# Side-chain replacements in a minibinder against 8-oxo-dGTP diphosphatase

The target was 8-oxo-dGTP diphosphatase from Eubacteriales.

Target sequence: MHISVRGIVEKDDGIILIHRIKPREDGTLRDYFVVPGGKKEEGESNLETLNREIEEELGITVDVKEKLIEYDDQAYNDSIQIFYICTHKDGIIGTGNGPEMTNKNEYKGTFEPVVVKYEDLKNVNLVPEAIKDLLVERYEEIKNEKKL

Starting binder sequence: MRLYVYYDKDDRYRPIATVLVDEEGNLIRAKYYRRYKDEALKFIARIKRRYPNEEFEEVVNESQ

In silico complex, binder last:
């Protein structure tokens, strides 16, 4: 069983996602978005993993607001993904120096950090879909509370 | 919170069933697609054995 840690980084009126366009085996393209993050290394805490992966992939630091959810995929992938809500603190998005940004031969397809506005979350192919649904719900609730 | 997921073997990005459990160990909600009901109910029952509460929300989706 392995653990991955992911940061939903709020910035301006949206969140930072990774836009991937990746070839399938048949040569067609898979176009999807993911929450930045990666595998927890031996000896790391969850927050150490989060900060390392965010710096590697995005080139930024963050403030952690709360744990959103633990996504338990043990039945198929023997894994758990832990999602934190974060806010952008320092750095410029897209300046990461991790393997994804510097060793393109090991990472098939594109790897592009983008800010996706809250109103657009329902329109992008964010995977896993259960996480997309939770985020759409979260940001619709916040929008409705502001109107009240 | 923890979200347990069960996938169709051909789609690892869209679960056919999920179970949401809160931090106190209460099963809050189970969701599944009706076309996968038999598999989903077996999965939900497996997760439910870990959590003692009897009442939770069920959400049944009619299509993919």
């Amino acid at each position: 069983m392995h653990i991955s840690v992911r940061g939903i980084v709020e910035k301006d009126d949206g969140i930072i996602l990774i836009h991937r366009i990746k070839p399938r085996e048949d040569g067609t393209l898979r176009d999807y978005f993911v929450v930045p993050g990666g595998k927890k290394e031996e000896g790391e805490s969850n927050l150490e993993t989060l900060n390392r992966e965010i710096e590697e992939e995005l080139g930024i630091t963050v403030d952690v607001k709360e744990k959103l959810i633990e996504y338990d995929d043990q039945a198929y992938n023997d894994s758990i993904q832990i999602f934190y809500i974060c806010t952008h603190k320092d750095g410029i998005i897209g300046t990461g120096n991790g393997p994804e940004m510097t060793n393109k031969n090991e990472y098939k397809g594109t790897f592009e950090p983008v800010v996706v506005k809250y109103e657009d979350l329902k329109n992008v192919n964010l995977v896993p879909e259960a996480i997309k649904d939770l985020l759409v719900e979260r940001y619709e609730e916040i929008k409705n509370e502001k109107k009240l | 919170m923890r979200l347990y997921v069960y996938y169709d073997k051909d789609d690892r990005y869209r679960p056919i069933a999920t179970v949401l459990v809160d931090e106190e160990g209460n099963l809050i909600r189970a969701k599944y697609y009706r076309r996968y009901k038999d598999e989903a109910l077996k999965f939900i029952a497996r997760i439910k054995r870990r959590y003692p509460n009897e009442e939770f929300e069920e959400v049944v989706n009619e299509s993919q």

All structures and effects on binding described here are a prediction model's estimates, presumably reasonable but not measured.

## The first strand and the loop after it

The first design, Y4F+V5P, came out ahead of the starting binder in the prediction and became the template. On the binder's first strand, F4 lay against target D72, as the tyrosine had. P5 kept the valine's contacts with target Y71 and D73 but lost the backbone hydrogen bond to D72, consistent with proline having no amide hydrogen. The contacts did not explain the gain, and neither replacement could be credited alone.

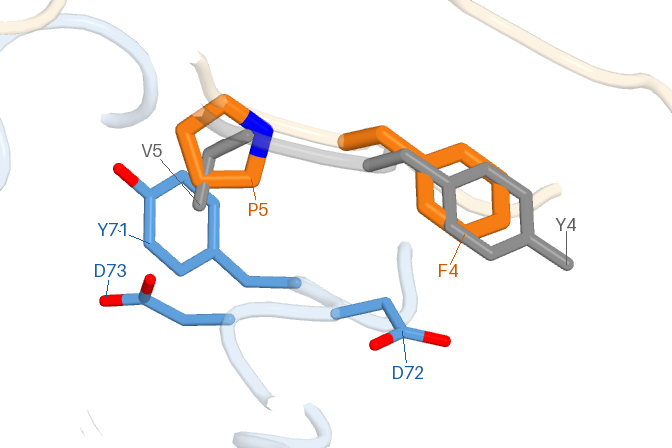
Binder replacements Y4F+V5P, with the old side chains in gray, the new ones in orange, and target Y71, D72 and D73 in blue. In every panel, a dashed line is a polar contact in that particular model; the description keeps to bonds found in a majority of the models.

M1H+R2W was predicted to be harmful, and the template was kept. At the binder's N-terminus, histidine preserved the backbone hydrogen bond to target E70 but gave up the methionine's contact with I69. Tryptophan touched and hydrogen-bonded to E70, whereas arginine had formed a salt bridge with it and also reached target D72. The loss of either the nonpolar contact or the charge pairing could have been responsible.

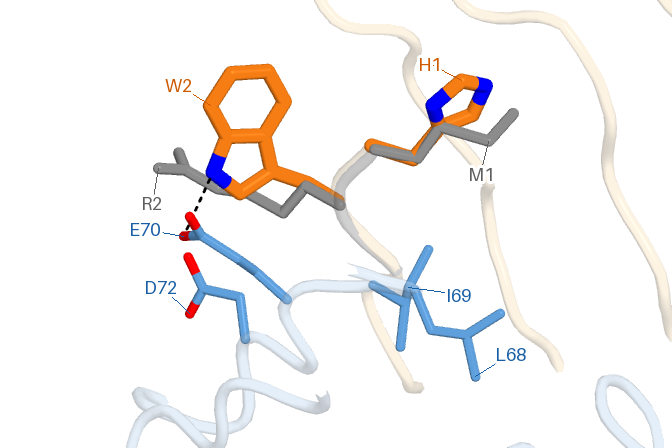
Binder replacements M1H+R2W with target L68, I69, E70 and D72.

Y13D, in the loop after the first strand, gave a predicted gain and was carried forward. In the template, the tyrosine had simply rested against target R30. Aspartate formed a salt bridge with that arginine, touched target V127 and made a backbone hydrogen bond to E129, although binder R2 lost its packing against target D72. A short acidic side chain probably complemented R30 while letting the loop settle against the target.

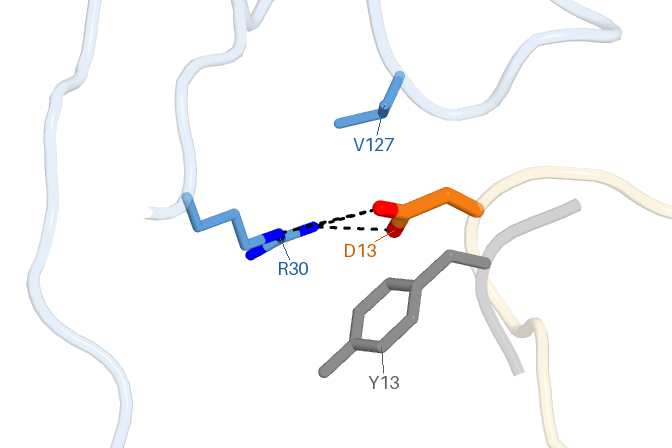
Binder replacement Y13D with target R30 and V127.

Reversing that charge with D13R was computed to be unfavorable, so D13 stayed. The arginine kept no stable hold on target R30, V127 or E129. Binder Y7 also lost its hydrogen bond and packing with target D73, while binder R2 regained contact with D72. Repulsion from R30 and the longer side chain plausibly unsettled the loop.

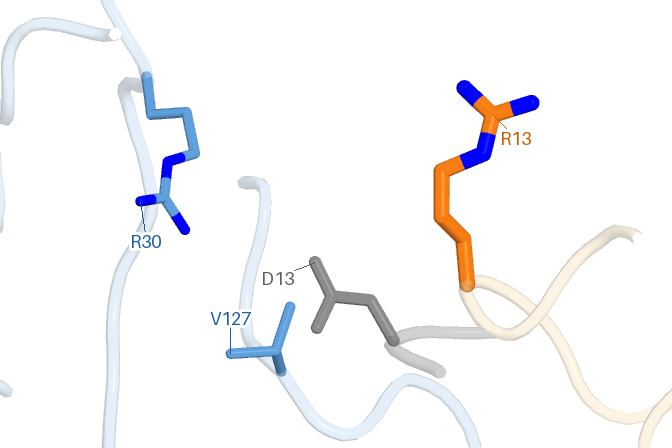
Binder replacement D13R with target R30 and V127.

## The second and third strands

The predicted effect of L20I, on the binder's second strand, was positive, and this design became the template. Leucine had only grazed target I69, whereas isoleucine sat against it. Binder M1 also gained contact with I69, binder L3 reached target A130, and the packing of binder R2 shifted from target E70 to D72. Branching closer to the backbone apparently gave a better fit to this nonpolar patch.

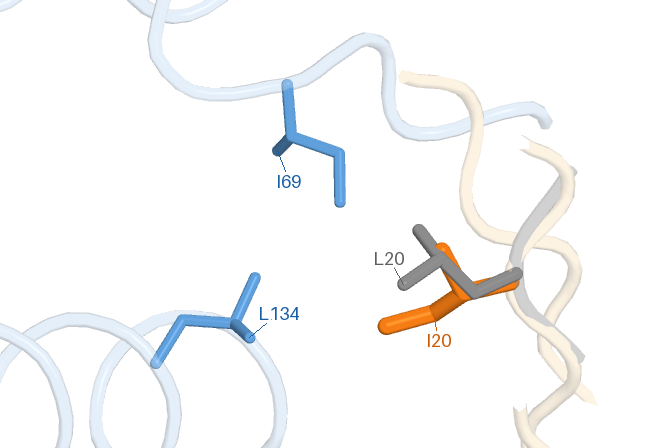
Binder replacement L20I with target I69 and L134.

R29N, on the third strand, came out behind the new template in the prediction and was dropped. The arginine had formed a salt bridge with E137 on a target helix, and the shorter, neutral asparagine found no lasting partner. Binder K31 switched its salt bridge from target D133 to E137. This suggested that a single basic residue could not serve the whole acidic face of the helix.

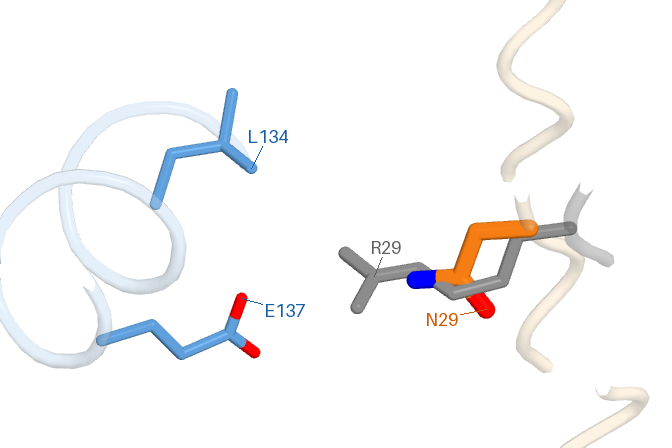
Binder replacement R29N with target L134 and E137.

## The middle of the first strand and position 30

F4L produced a predicted loss and was not kept. Leucine still touched target D72, and binder L3 gained contact with target L134. However, binder M1 parted from target I69, and binder R2 lost its salt bridge to E70 and its packing against D72. The flat phenyl ring may have helped to position the start of the strand in a way that leucine could not.

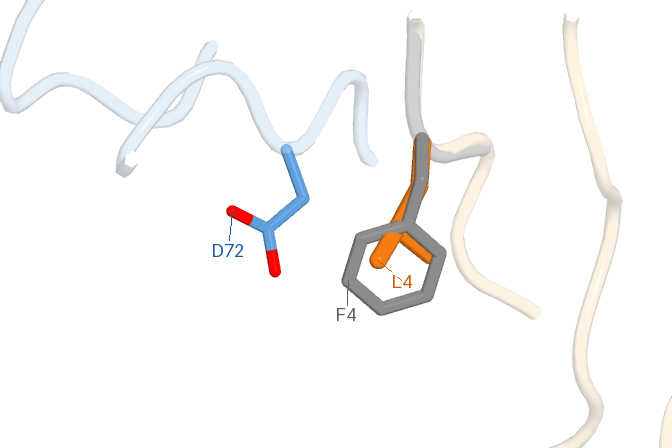
Binder replacement F4L with target D72.

P5A was predicted to be strongly harmful, and proline remained. Alanine kept the contact with target Y71 but no longer reached D73. Further along the binder, Y7 lost its hydrogen bond and packing with D73, and D13 lost contact with target V127. The proline ring probably both filled space beside D73 and restrained the backbone leading into the loop.

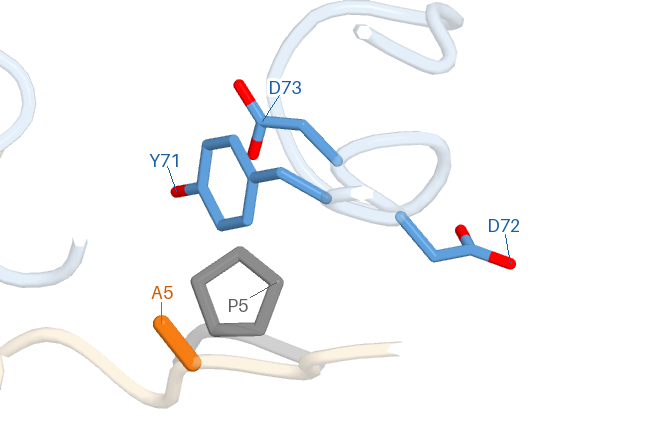
Binder replacement P5A with target Y71, D72 and D73.

With F4D, the design fell far behind the template in the prediction. Where the ring had lain against target D72, a carboxylate now sat close to a like charge, and binder R2 lost its salt bridge to target E70. New contacts appeared elsewhere: binder Y33 touched target E129 and hydrogen-bonded to D133, and binder R35 formed a salt bridge with E129. These evidently did not offset the likely repulsion at the acidic target strand.

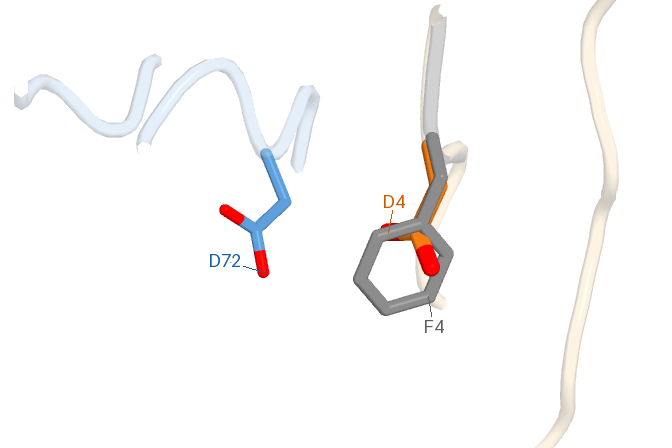
Binder replacement F4D with target D72.

A30L, on the binder's third strand, was computed to be unfavorable and was set aside. Neither alanine nor leucine touched the target consistently, and the only change was added packing between binder R2 and target E70. The contacts did not account for the result, although a larger side chain might have crowded the binder's own fold.

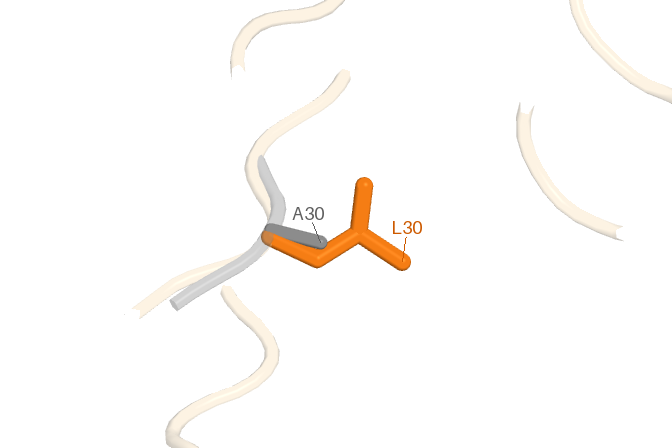
Binder replacement A30L, with no target residue near enough to be drawn.

## The arginines of the first strand and loop

For R2S+R12K, the predicted effect was negative, leaving the template unchanged. Binder R2 had formed salt bridges with target E70 and D72, whereas serine only brushed I69 and E70. In the loop, R12 had rested against target Y76, which lysine scarcely reached despite carrying the same charge. Each position lost contact, so the cost could not be assigned to either.

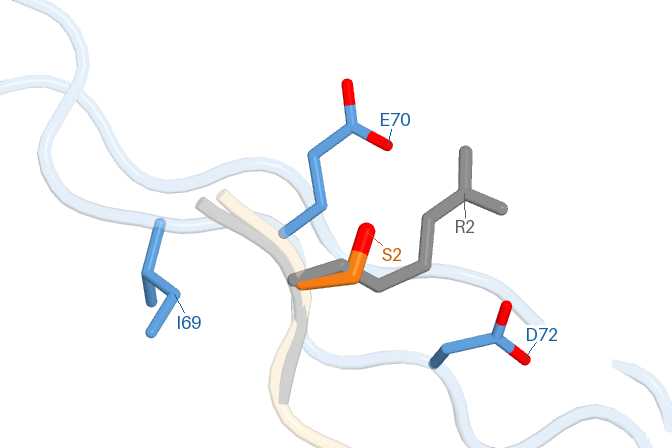
Binder replacement R2S with target I69, E70 and D72.

R2L+R14A led to a large predicted loss and was discarded. Leucine lay against target E70 but could not reproduce the arginine's salt bridges to E70 and D72. In the binder loop, alanine still touched target E129, as R14 had. Removing positive charge from two sites facing acidic residues was a plausible cause, although the share due to R14A was not isolated.

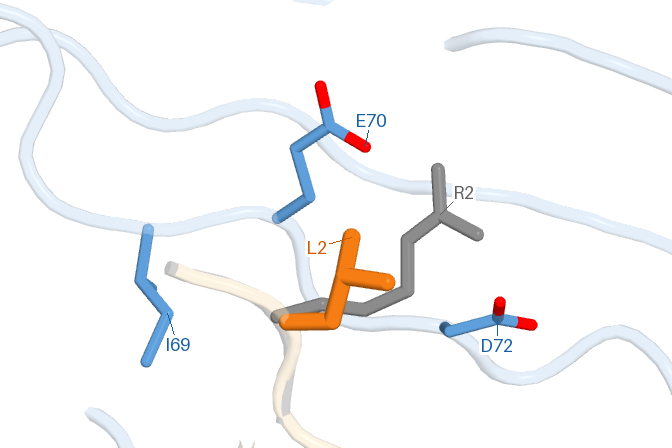
Binder replacement R2L with target I69, E70 and D72.

R12M+T18W came out behind in the prediction and was not adopted. Methionine maintained the arginine's contact with target Y76. On the binder's second strand, tryptophan pressed against target A130, which threonine had only skimmed. The contacts therefore offered no clear explanation; either the lost charge at position 12 or the added bulk at position 18 might have mattered.

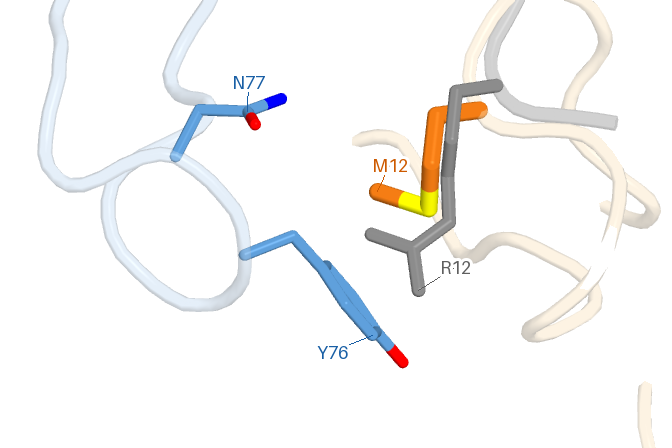
Binder replacement R12M with target Y76 and N77.

The single replacement R12D was predicted to be harmful, so R12 was retained. Aspartate lost the contact with target Y76 and found no other, and binder Y7 no longer touched or hydrogen-bonded to target D73. A long cationic side chain can lie along an aromatic ring, whereas a short anion was probably a poor match for Y76 and its acidic surroundings.

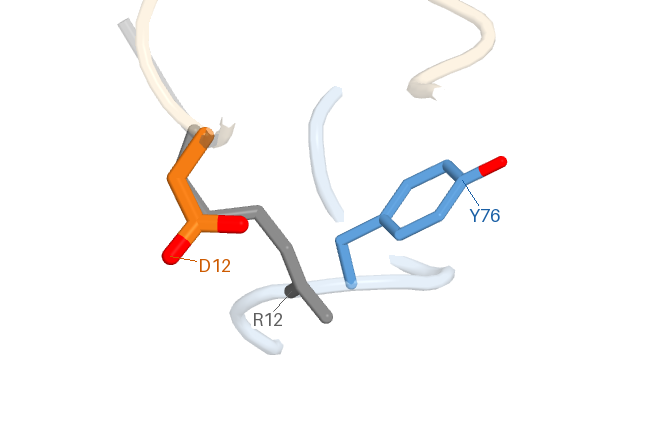
Binder replacement R12D with target Y76.

## The strand facing target E70, D72 and Y76

Y6A was predicted to be harmless, coming out about level with the template, which kept its tyrosine. That first-strand side chain had made only glancing contact with target Y76, and the much smaller alanine sat against the same residue. The aromatic ring at binder position 6 thus seemed to contribute little.

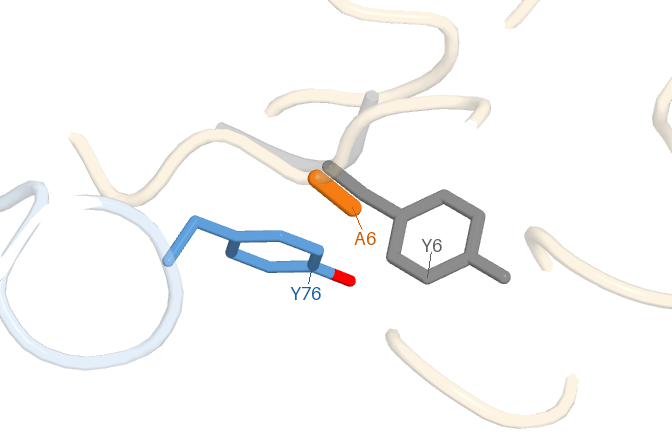
Binder replacement Y6A with target Y76.

R2F was computed to be unfavorable and was not carried forward. Phenylalanine leaned on target E70, but the salt bridges to E70 and D72 disappeared, along with the packing against D72. With no accompanying replacement, this design supported the inference that position 2 needed positive charge more than bulk, consistent with the tryptophan, serine and leucine designs.

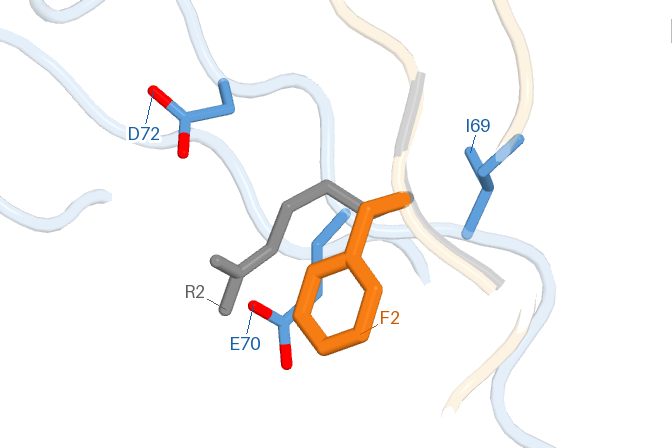
Binder replacement R2F with target I69, E70 and D72.

F4Y+A30V had a strongly negative predicted effect, and the template stood. Tyrosine touched target D72 as phenylalanine had, and binder position 30 still made no lasting contact with the target. Binder M1 lost contact with target I69, and binder K31 lost its salt bridge to D133. Meanwhile, binder R2 gained packing against target E70, and binder Y33 touched E129 and hydrogen-bonded to D133. These scattered changes suggested a shift in how the binder sat, to which either replacement could have contributed.

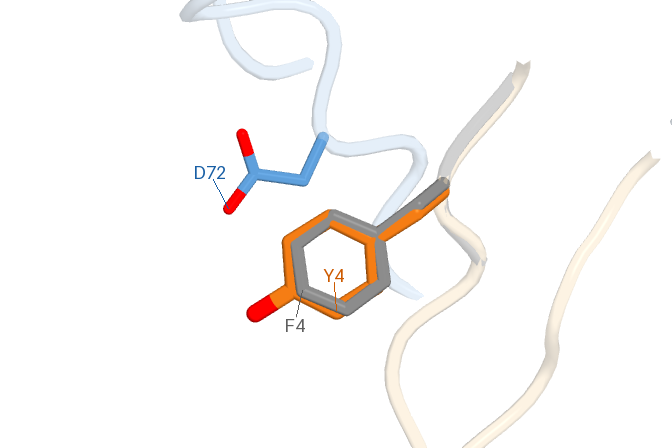
Binder replacement F4Y with target D72.

## The interface as a whole

The best design overall carried Y4F+V5P+Y13D+L20I. It came out far ahead of the starting binder in the prediction, and its interface was modelled with confidence.

Final binder sequence: MRLFPYYDKDDRDRPIATVIVDEEGNLIRAKYYRRYKDEALKFIARIKRRYPNEEFEEVVNESQ

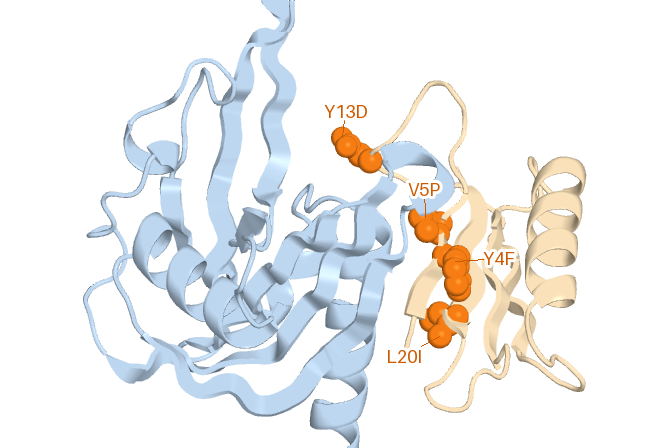
The whole final complex, with the target in pale blue, the binder in pale orange, and the side chains that differ from the start as orange spheres.

The predictions favored a binder that paired with the target's strand, using the backbones of M1 and L3 to hydrogen-bond to target E70 and D72. Along this stretch they preferred arginine at position 2 for salt bridges to those acids, phenylalanine at position 4 against D72, and proline at position 5 against target Y71 and D73. Nonpolar side chains at binder positions 1, 3 and 20 covered target I69, with isoleucine preferred to leucine at position 20. Position 6 tolerated alanine.

In the binder loop, the favored arrangement had an aspartate at position 13 paired with target R30, and arginines at positions 12 and 14 against target Y76 and E129, respectively. Binder Y7, which was never replaced, hydrogen-bonded to target Y71, D73 and Y76. On the third strand, the basic R29 and K31 paired with target E137 and D133.

The predictions argued against removing the positive charge at binder position 2 or 29, placing an acid at position 4 or 12, or placing arginine at position 13. They also disfavored leucine at position 4, alanine at position 5, and enlarging the alanine at position 30, even though that residue lay outside the contact surface.